Client: The target is the cytochrome b5 heme-binding domain of Caenorhabditis elegans vem-1: MSDMTVEELRKYDGVKNEHILFGLNGTIYDVTRGKGFYGPGKAYGTLAGHDATRALGTMDQNAVSSEWDDHTGISADEQETANEWETQFKFKYLTVGRLV

The starting minibinder is: SFEEKVAKVINEYKTIASEIVEHLKELKDLEEFKEDAKDAVGPLNLFHKLSVRSLRNKGVSEELVQIAIDSFFEIMKDFLKKAKAIKKVVEANQ

Here is the predicted structure of the unmutated complex.
């Protein structure tokens, strides 16, 4: 497992690096196998290299966080939404580590 | 407005489905096509479920929520039709 900051995570966007990673609920997921969805210009490409918790919780893919702890403004319902998304990612993708 | 909230989720669903269709059109390998097409259905269904819940939690009327639901089903139907057509092209080019 490899813990990294949001700044380090930024590199893994499928452009600067061939790997595509994003954060969700503090866990970093390697979604490179899903590059058809998370690669540059793809449906969820805005999540690549970012903490995606706010975006997935609010259902607004452009609401990616620039900071790891930017989740304080999401509601309990939005957090539950992020958790439901995470259930799918935990099933499909490898975890890399934790956001720090 | 509630109508704007409904239009927003419908438009986002349509955009996501359309971008996935464009991705599928780029695939040349049949097994990669099958995997990605299958993998798209779960997230689209989850978006539908979570959007309906969000609209209801914001107080959107059931009449307007039903419009969103009907639109989501039409968009999914169109997506599946397009994916099936693309599959035939990929199969022909193996």
């Amino acid at each position: 497992m490899s813990d990294m900051t949001v700044e380090e995570l930024r590199k893994y966007d499928g452009v600067k690096n061939e790997h595509i990673l994003f954060g969700l609920n503090g866990t970093i997921y390697d979604v490179t196998r899903g590059k058809g969805f998370y690669g540059p210009g793809k449906a969820y490409g805005t999540l690549a290299g970012h903490d995606a918790t706010r975006a997935l919780g609010t259902m607004d893919q452009n609401a990616v966080s620039s900071e790891w702890d930017d989740h304080t403004g999401i509601s309990a319902d939005e957090q539950e939404t992020a958790n439901e998304w995470e259930t799918q990612f935990k099933f499909k993708y490898l975890t890399v580590g934790r956001l720090v | 407005s509630f109508e704007e909230k409904v239009a927003k989720v419908i438009n986002e669903y349509k955009t996501i489905a359309s971008e996935i269709v464009e991705h599928l059109k780029e695939l040349k390998d049949l097994e990669e096509f099958k995997e990605d097409a299958k993998d798209a259905v779960g997230p689209l269904n989850l978006f539908h479920k979570l959007s309906v819940r969000s609209l209801r939690n914001k107080g959107v009327s059931e009449e307007l929520v039903q419009i969103a639901i009907d639109s989501f089903f039409e968009i999914m139907k169109d997506f599946l039709k397009k994916a099936k057509a693309i599959k035939k092209v990929v199969e022909a080019n193996q």

What is the site like?

Consultant: Binder helices 1 and 2 cover the target's hydrophobic Phe37, Tyr44, Met59 and Trp85, bordered by its Lys42, Lys92 and acidic Asp77, Glu80 and Glu84. All structures and binding changes here are computed predictions, not observations.

Client: Each candidate builds on the best so far, the incumbent. Binder Ala40 rests against target Phe37. Should we expect improvement from p.Ala40Trp?

Consultant: No, expect a decline. No reliable pose emerges; tryptophan is probably too bulky here.

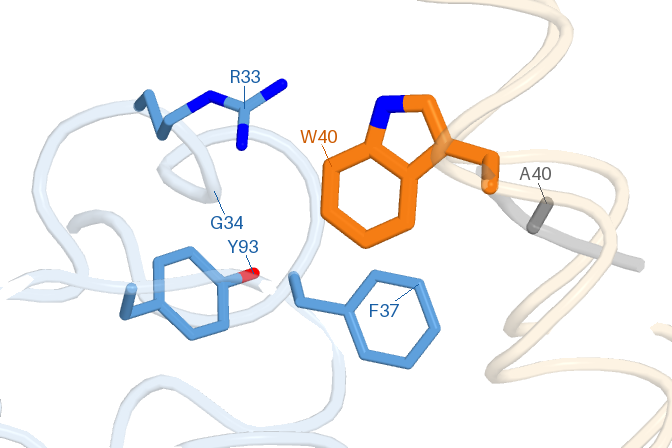
The p.Ala40Trp site near target Phe37 and Tyr93, with the old side chain gray, the new orange and the target blue. Each close-up shows one of several predicted models, with close polar atoms joined by dashes; the description keeps to bonds found in a majority of the models.

Client: Could p.His23Asn, p.Asp36Ile and p.Asp39Glu boost binding? Binder His23 meets target Gly36, Asp36 grazes target Phe37, and Asp39 touches that ring and has a backbone hydrogen bond with target Lys92.

Consultant: No, they likely reduce it. The modelled complex is uncertain, and no single mutation can be blamed.

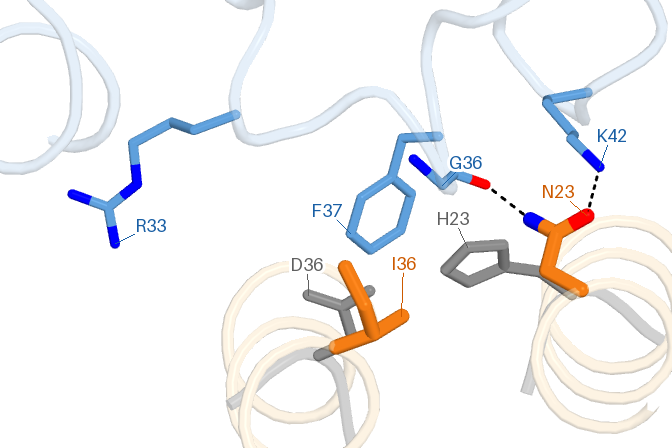
Mutations p.His23Asn and p.Asp36Ile beside target Gly36 and Phe37.

Client: Binder Arg53 salt-bridges target Glu80 and Glu84 and hydrogen-bonds to Thr81. With p.Arg53Asn alone, would binding stay the same?

Consultant: No, a decrease is predicted, with no dependable pose. Short, neutral asparagine presumably cannot replace those bridges.

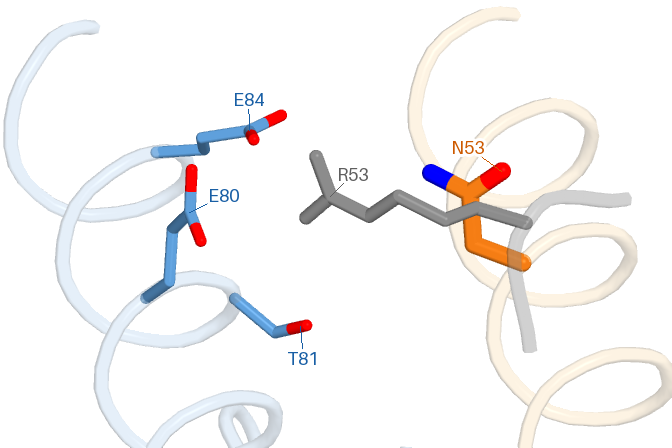
Mutation p.Arg53Asn with target Glu80, Thr81 and Glu84.

Client: Glu12, in binder helix 1, only brushes target Gln61. Should p.Glu12Gln help?

Consultant: Yes, a large improvement is expected, making this the incumbent. Gln12 hydrogen-bonds to the backbone of target Met59. Its amide can donate a hydrogen bond, and shedding negative charge near target Asp60 may also help.

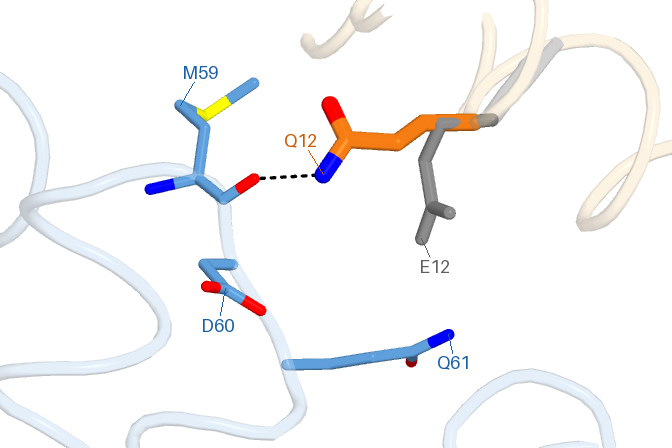
Mutation p.Glu12Gln with target Met59, Asp60 and Gln61.

Client: Could p.Ile16Val with p.Arg53Tyr strengthen binding? Binder Ile16 lies against target Tyr44, and Arg53 now bridges to target Glu84.

Consultant: No, predicted binding falls sharply, leaving no trustworthy pose. Losing arginine's charge again is a plausible cause, though the smaller valine may contribute.

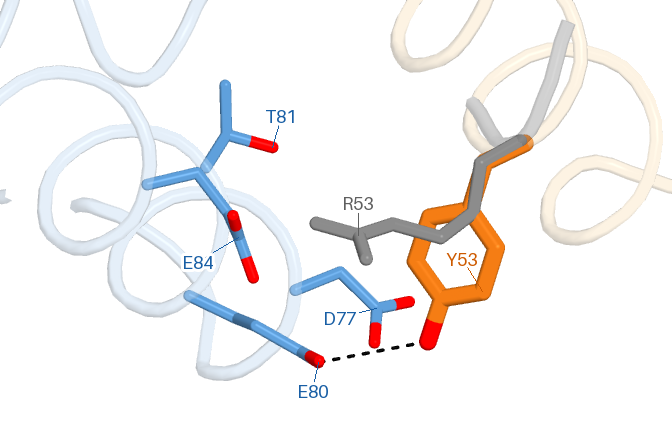
Mutation p.Arg53Tyr among target Asp77, Glu80 and Glu84.

Client: Binder Glu26 pairs with target Lys42, while Leu50 nestles among target Met59, Thr81, Glu84 and Trp85. Would binding hold level with p.Glu26Asp and p.Leu50Tyr?

Consultant: No, expect a steep drop. The pose is unresolved, but tyrosine might overfill leucine's niche, or aspartate fall short of the lysine.

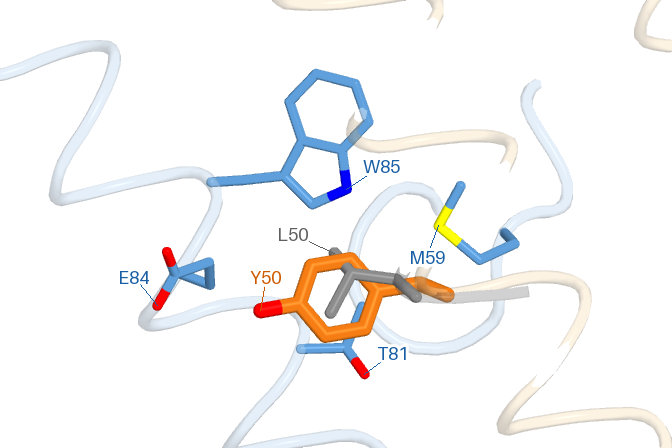
Mutation p.Leu50Tyr among target Met59, Thr81 and Trp85.

Client: Binder Glu19 touches target Ala43. Should we expect a gain from p.Glu19Phe?

Consultant: No, expect a decline. Phe19 still touches only Ala43. Elsewhere, binder Arg53 loses its bridge to target Glu84, while binder Glu35 gains one to target Arg33. These shifts don't clearly explain the result.

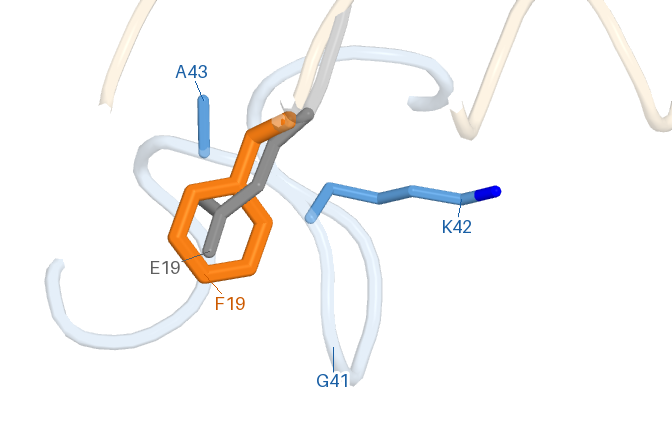
Mutation p.Glu19Phe beside target Gly41, Lys42 and Ala43.

Client: Could p.Glu19Lys, at that same Ala43 contact, boost binding together with p.Asp39Glu? Binder Asp39 currently touches target Phe37 and salt-bridges Lys92.

Consultant: Yes, a large boost is predicted, and both enter the incumbent. Lys19 lies against target Lys42 as well as Ala43, Glu39 keeps the ring contact and bridge, and binder Gln12 adds a hydrogen bond to target Gln61's backbone. Longer side chains may fit better, but neither mutation earns separate credit.

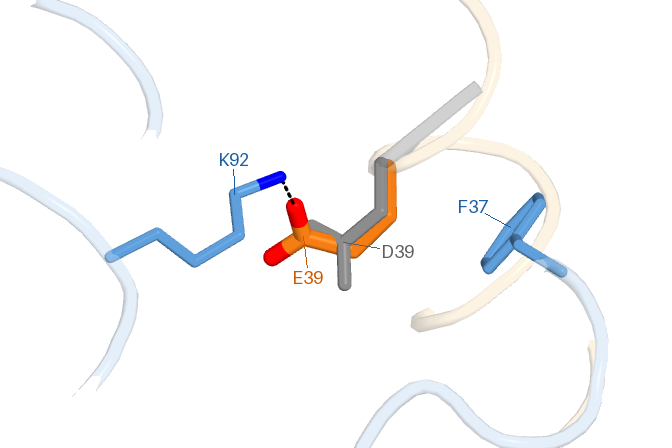
Mutation p.Asp39Glu with target Phe37 and Lys92.

Client: Would p.Pro43Leu, p.Phe47Gln and p.Ser54Met leave binding unchanged? In binder helix 2, Pro43 skims target Tyr44, Trp85 and Gln88, Phe47 meets target Met59 and Trp85, and Ser54 has no consistent partner.

Consultant: No, predicted binding increases, and all three carry forward. Leu43 contacts target Phe37 and Tyr44, Gln47 hydrogen-bonds to that tyrosine, and both Gln47 and Met54 touch Met59. Fuller hydrophobic coverage and a steadier helix without proline could each contribute.

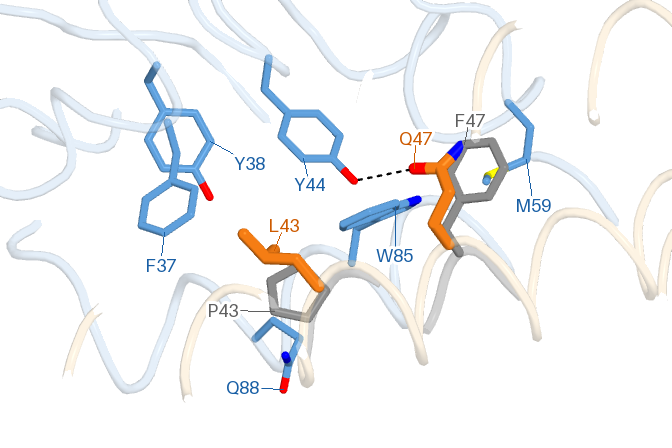
Mutations p.Pro43Leu and p.Phe47Gln with target Phe37, Tyr44, Met59 and Trp85.

Client: Binder Ile20 contacts target Phe37 and Ala43, and Leu46 contacts target Trp85 and Gln88. Should p.Ile20Met with p.Leu46Arg improve things?

Consultant: No, expect no meaningful change, so the incumbent stays. Met20 adds target Tyr44, and Arg46 hydrogen-bonds to Gln88 and target Glu84's backbone. The cost of displacing water may cancel those bonds' benefit.

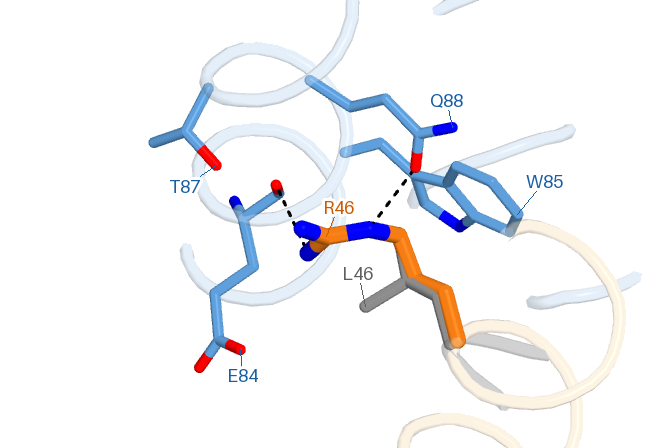
Mutation p.Leu46Arg near target Glu84, Trp85 and Gln88.

Client: Could p.Gln47Arg raise affinity, given glutamine's contacts with target Tyr44 and Met59?

Consultant: No, predicted binding stays level. Arg47 hydrogen-bonds to Met59's backbone instead of Tyr44, apparently an even trade.

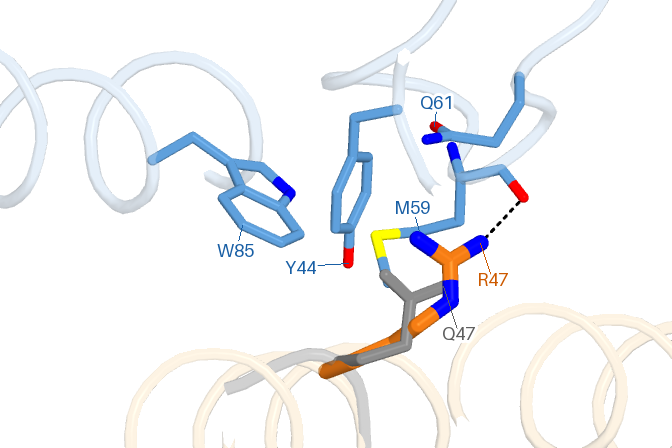
Mutation p.Gln47Arg with target Tyr44 and Met59.

Client: Binder Ser51 grazes target Met59, Asn57 touches target Asp77, and Lys81, in binder helix 3, makes no lasting contact. Would binding stay the same with p.Ser51Tyr, p.Asn57Arg and p.Lys81Glu?

Consultant: Yes, it is predicted to stay about the same. Tyr51 meets Met59, and Arg57 bridges to target Asp77 and Glu80. Losses elsewhere, including binder Gln12's bond to target Gln61, may offset these gains.

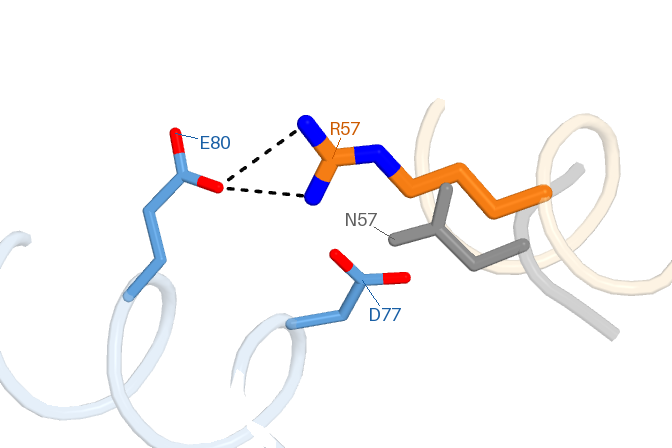
Mutation p.Asn57Arg with target Asp77 and Glu80.

Client: Binder Asp36 now leans on target Phe37. Should p.Asp36Ile alone make a better candidate?

Consultant: No, expect little change. Isoleucine touches the same ring, suggesting that this contact needs no extra hydrophobicity.

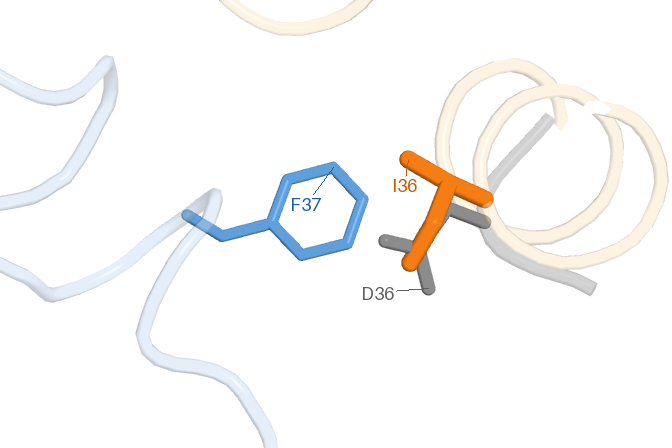
Mutation p.Asp36Ile beside target Phe37.

Client: Could p.Ile20Met alone boost binding, where isoleucine meets target Phe37 and Ala43?

Consultant: No, binding is expected to stay level. Methionine again reaches target Tyr44 while binder Ile16 loses Ala43, so packing seems merely redistributed.

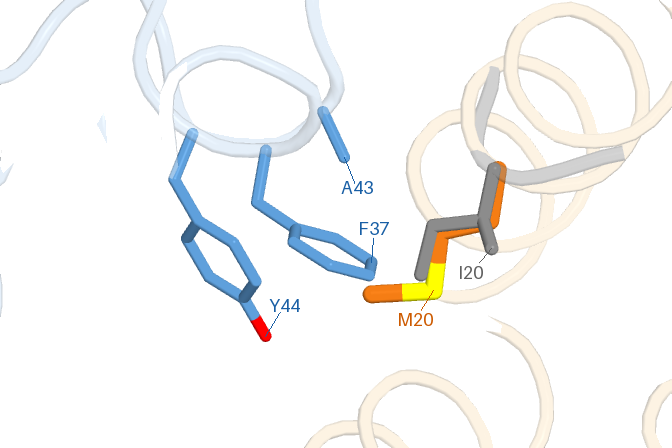
Mutation p.Ile20Met with target Phe37, Ala43 and Tyr44.

Client: If p.Ser51Val, at that glancing contact with target Met59, were the only difference, would binding remain the same?

Consultant: Yes, roughly, by prediction. Val51 settles against Met59, but binder Gln12 loses both bonds to the target backbone, perhaps cancelling any benefit.

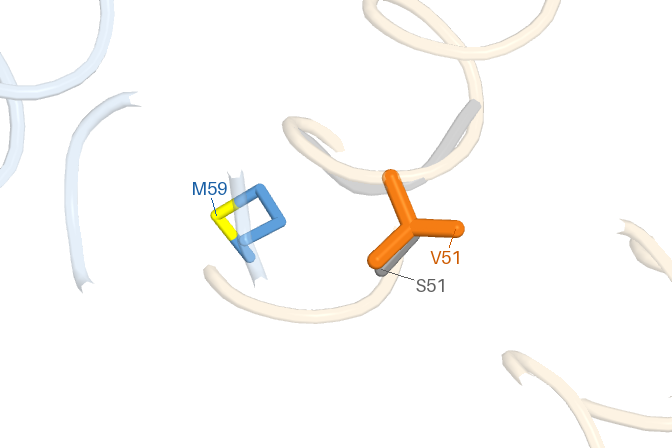
Mutation p.Ser51Val beside target Met59.

Client: Binder Ile16 contacts target Ala43 and Tyr44, and binder Leu43 contacts target Phe37 and Tyr44. Should we expect improvement from p.Ile16Pro with p.Leu43Asn?

Consultant: No, expect a slight decline. Pro16 keeps only Tyr44, Asn43 shifts to target Trp85, and binder Gln47 loses its bond to Tyr44. Proline may strain helix 1, and asparagine probably covers the aromatic rings less well.

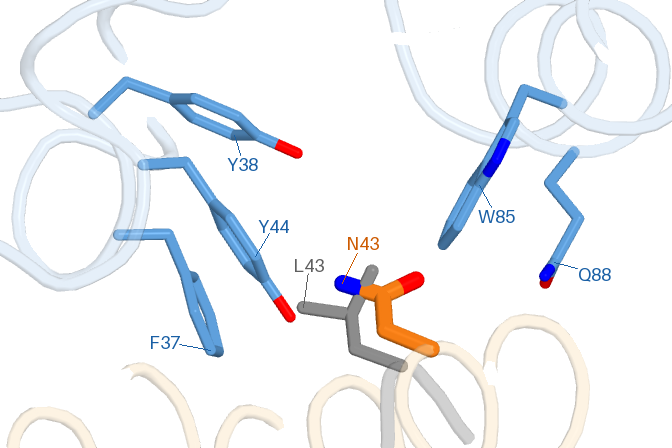
Mutation p.Leu43Asn among target Phe37, Tyr44 and Trp85.

Client: Which candidate comes out best overall?

Consultant: The incumbent carrying p.Glu12Gln, p.Glu19Lys, p.Asp39Glu, p.Pro43Leu, p.Phe47Gln and p.Ser54Met. Its interface is confidently modelled, and it is predicted to bind far better than the start: SFEEKVAKVINQYKTIASKIVEHLKELKDLEEFKEDAKEAVGLLNLQHKLSVRMLRNKGVSEELVQIAIDSFFEIMKDFLKKAKAIKKVVEANQ

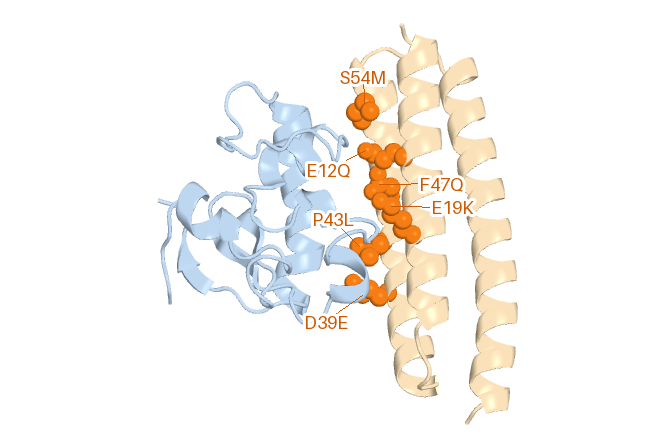
The whole final complex, target pale blue and binder pale orange, with side chains that differ from the start as orange spheres.

Client: So what does this target want from a binder?

Consultant: The predictions favor a neutral hydrogen-bond donor at binder position 12, facing the target backbone at Met59 and Gln61; that is the clearest single gain. They favor aliphatic side chains at binder positions 16, 20, 43, 46, 50 and 54 over the hydrophobic patch, with a small residue at 40 and Gln47 bonding to target Tyr44. Around the edge, they favor binder Arg53 against the acidic helix, Glu26 and Glu39 opposite the target's lysines, and Lys19 along the loop at target Ala43, though several of these choices are assessed only in combination.

Avoid bulk at 40 and loss of the positive charge at 53, and be wary of tyrosine at 50, proline at 16 or a polar residue at 43. Extra contacts at 20, 46, 51 and 57 bring no predicted gain in these candidates.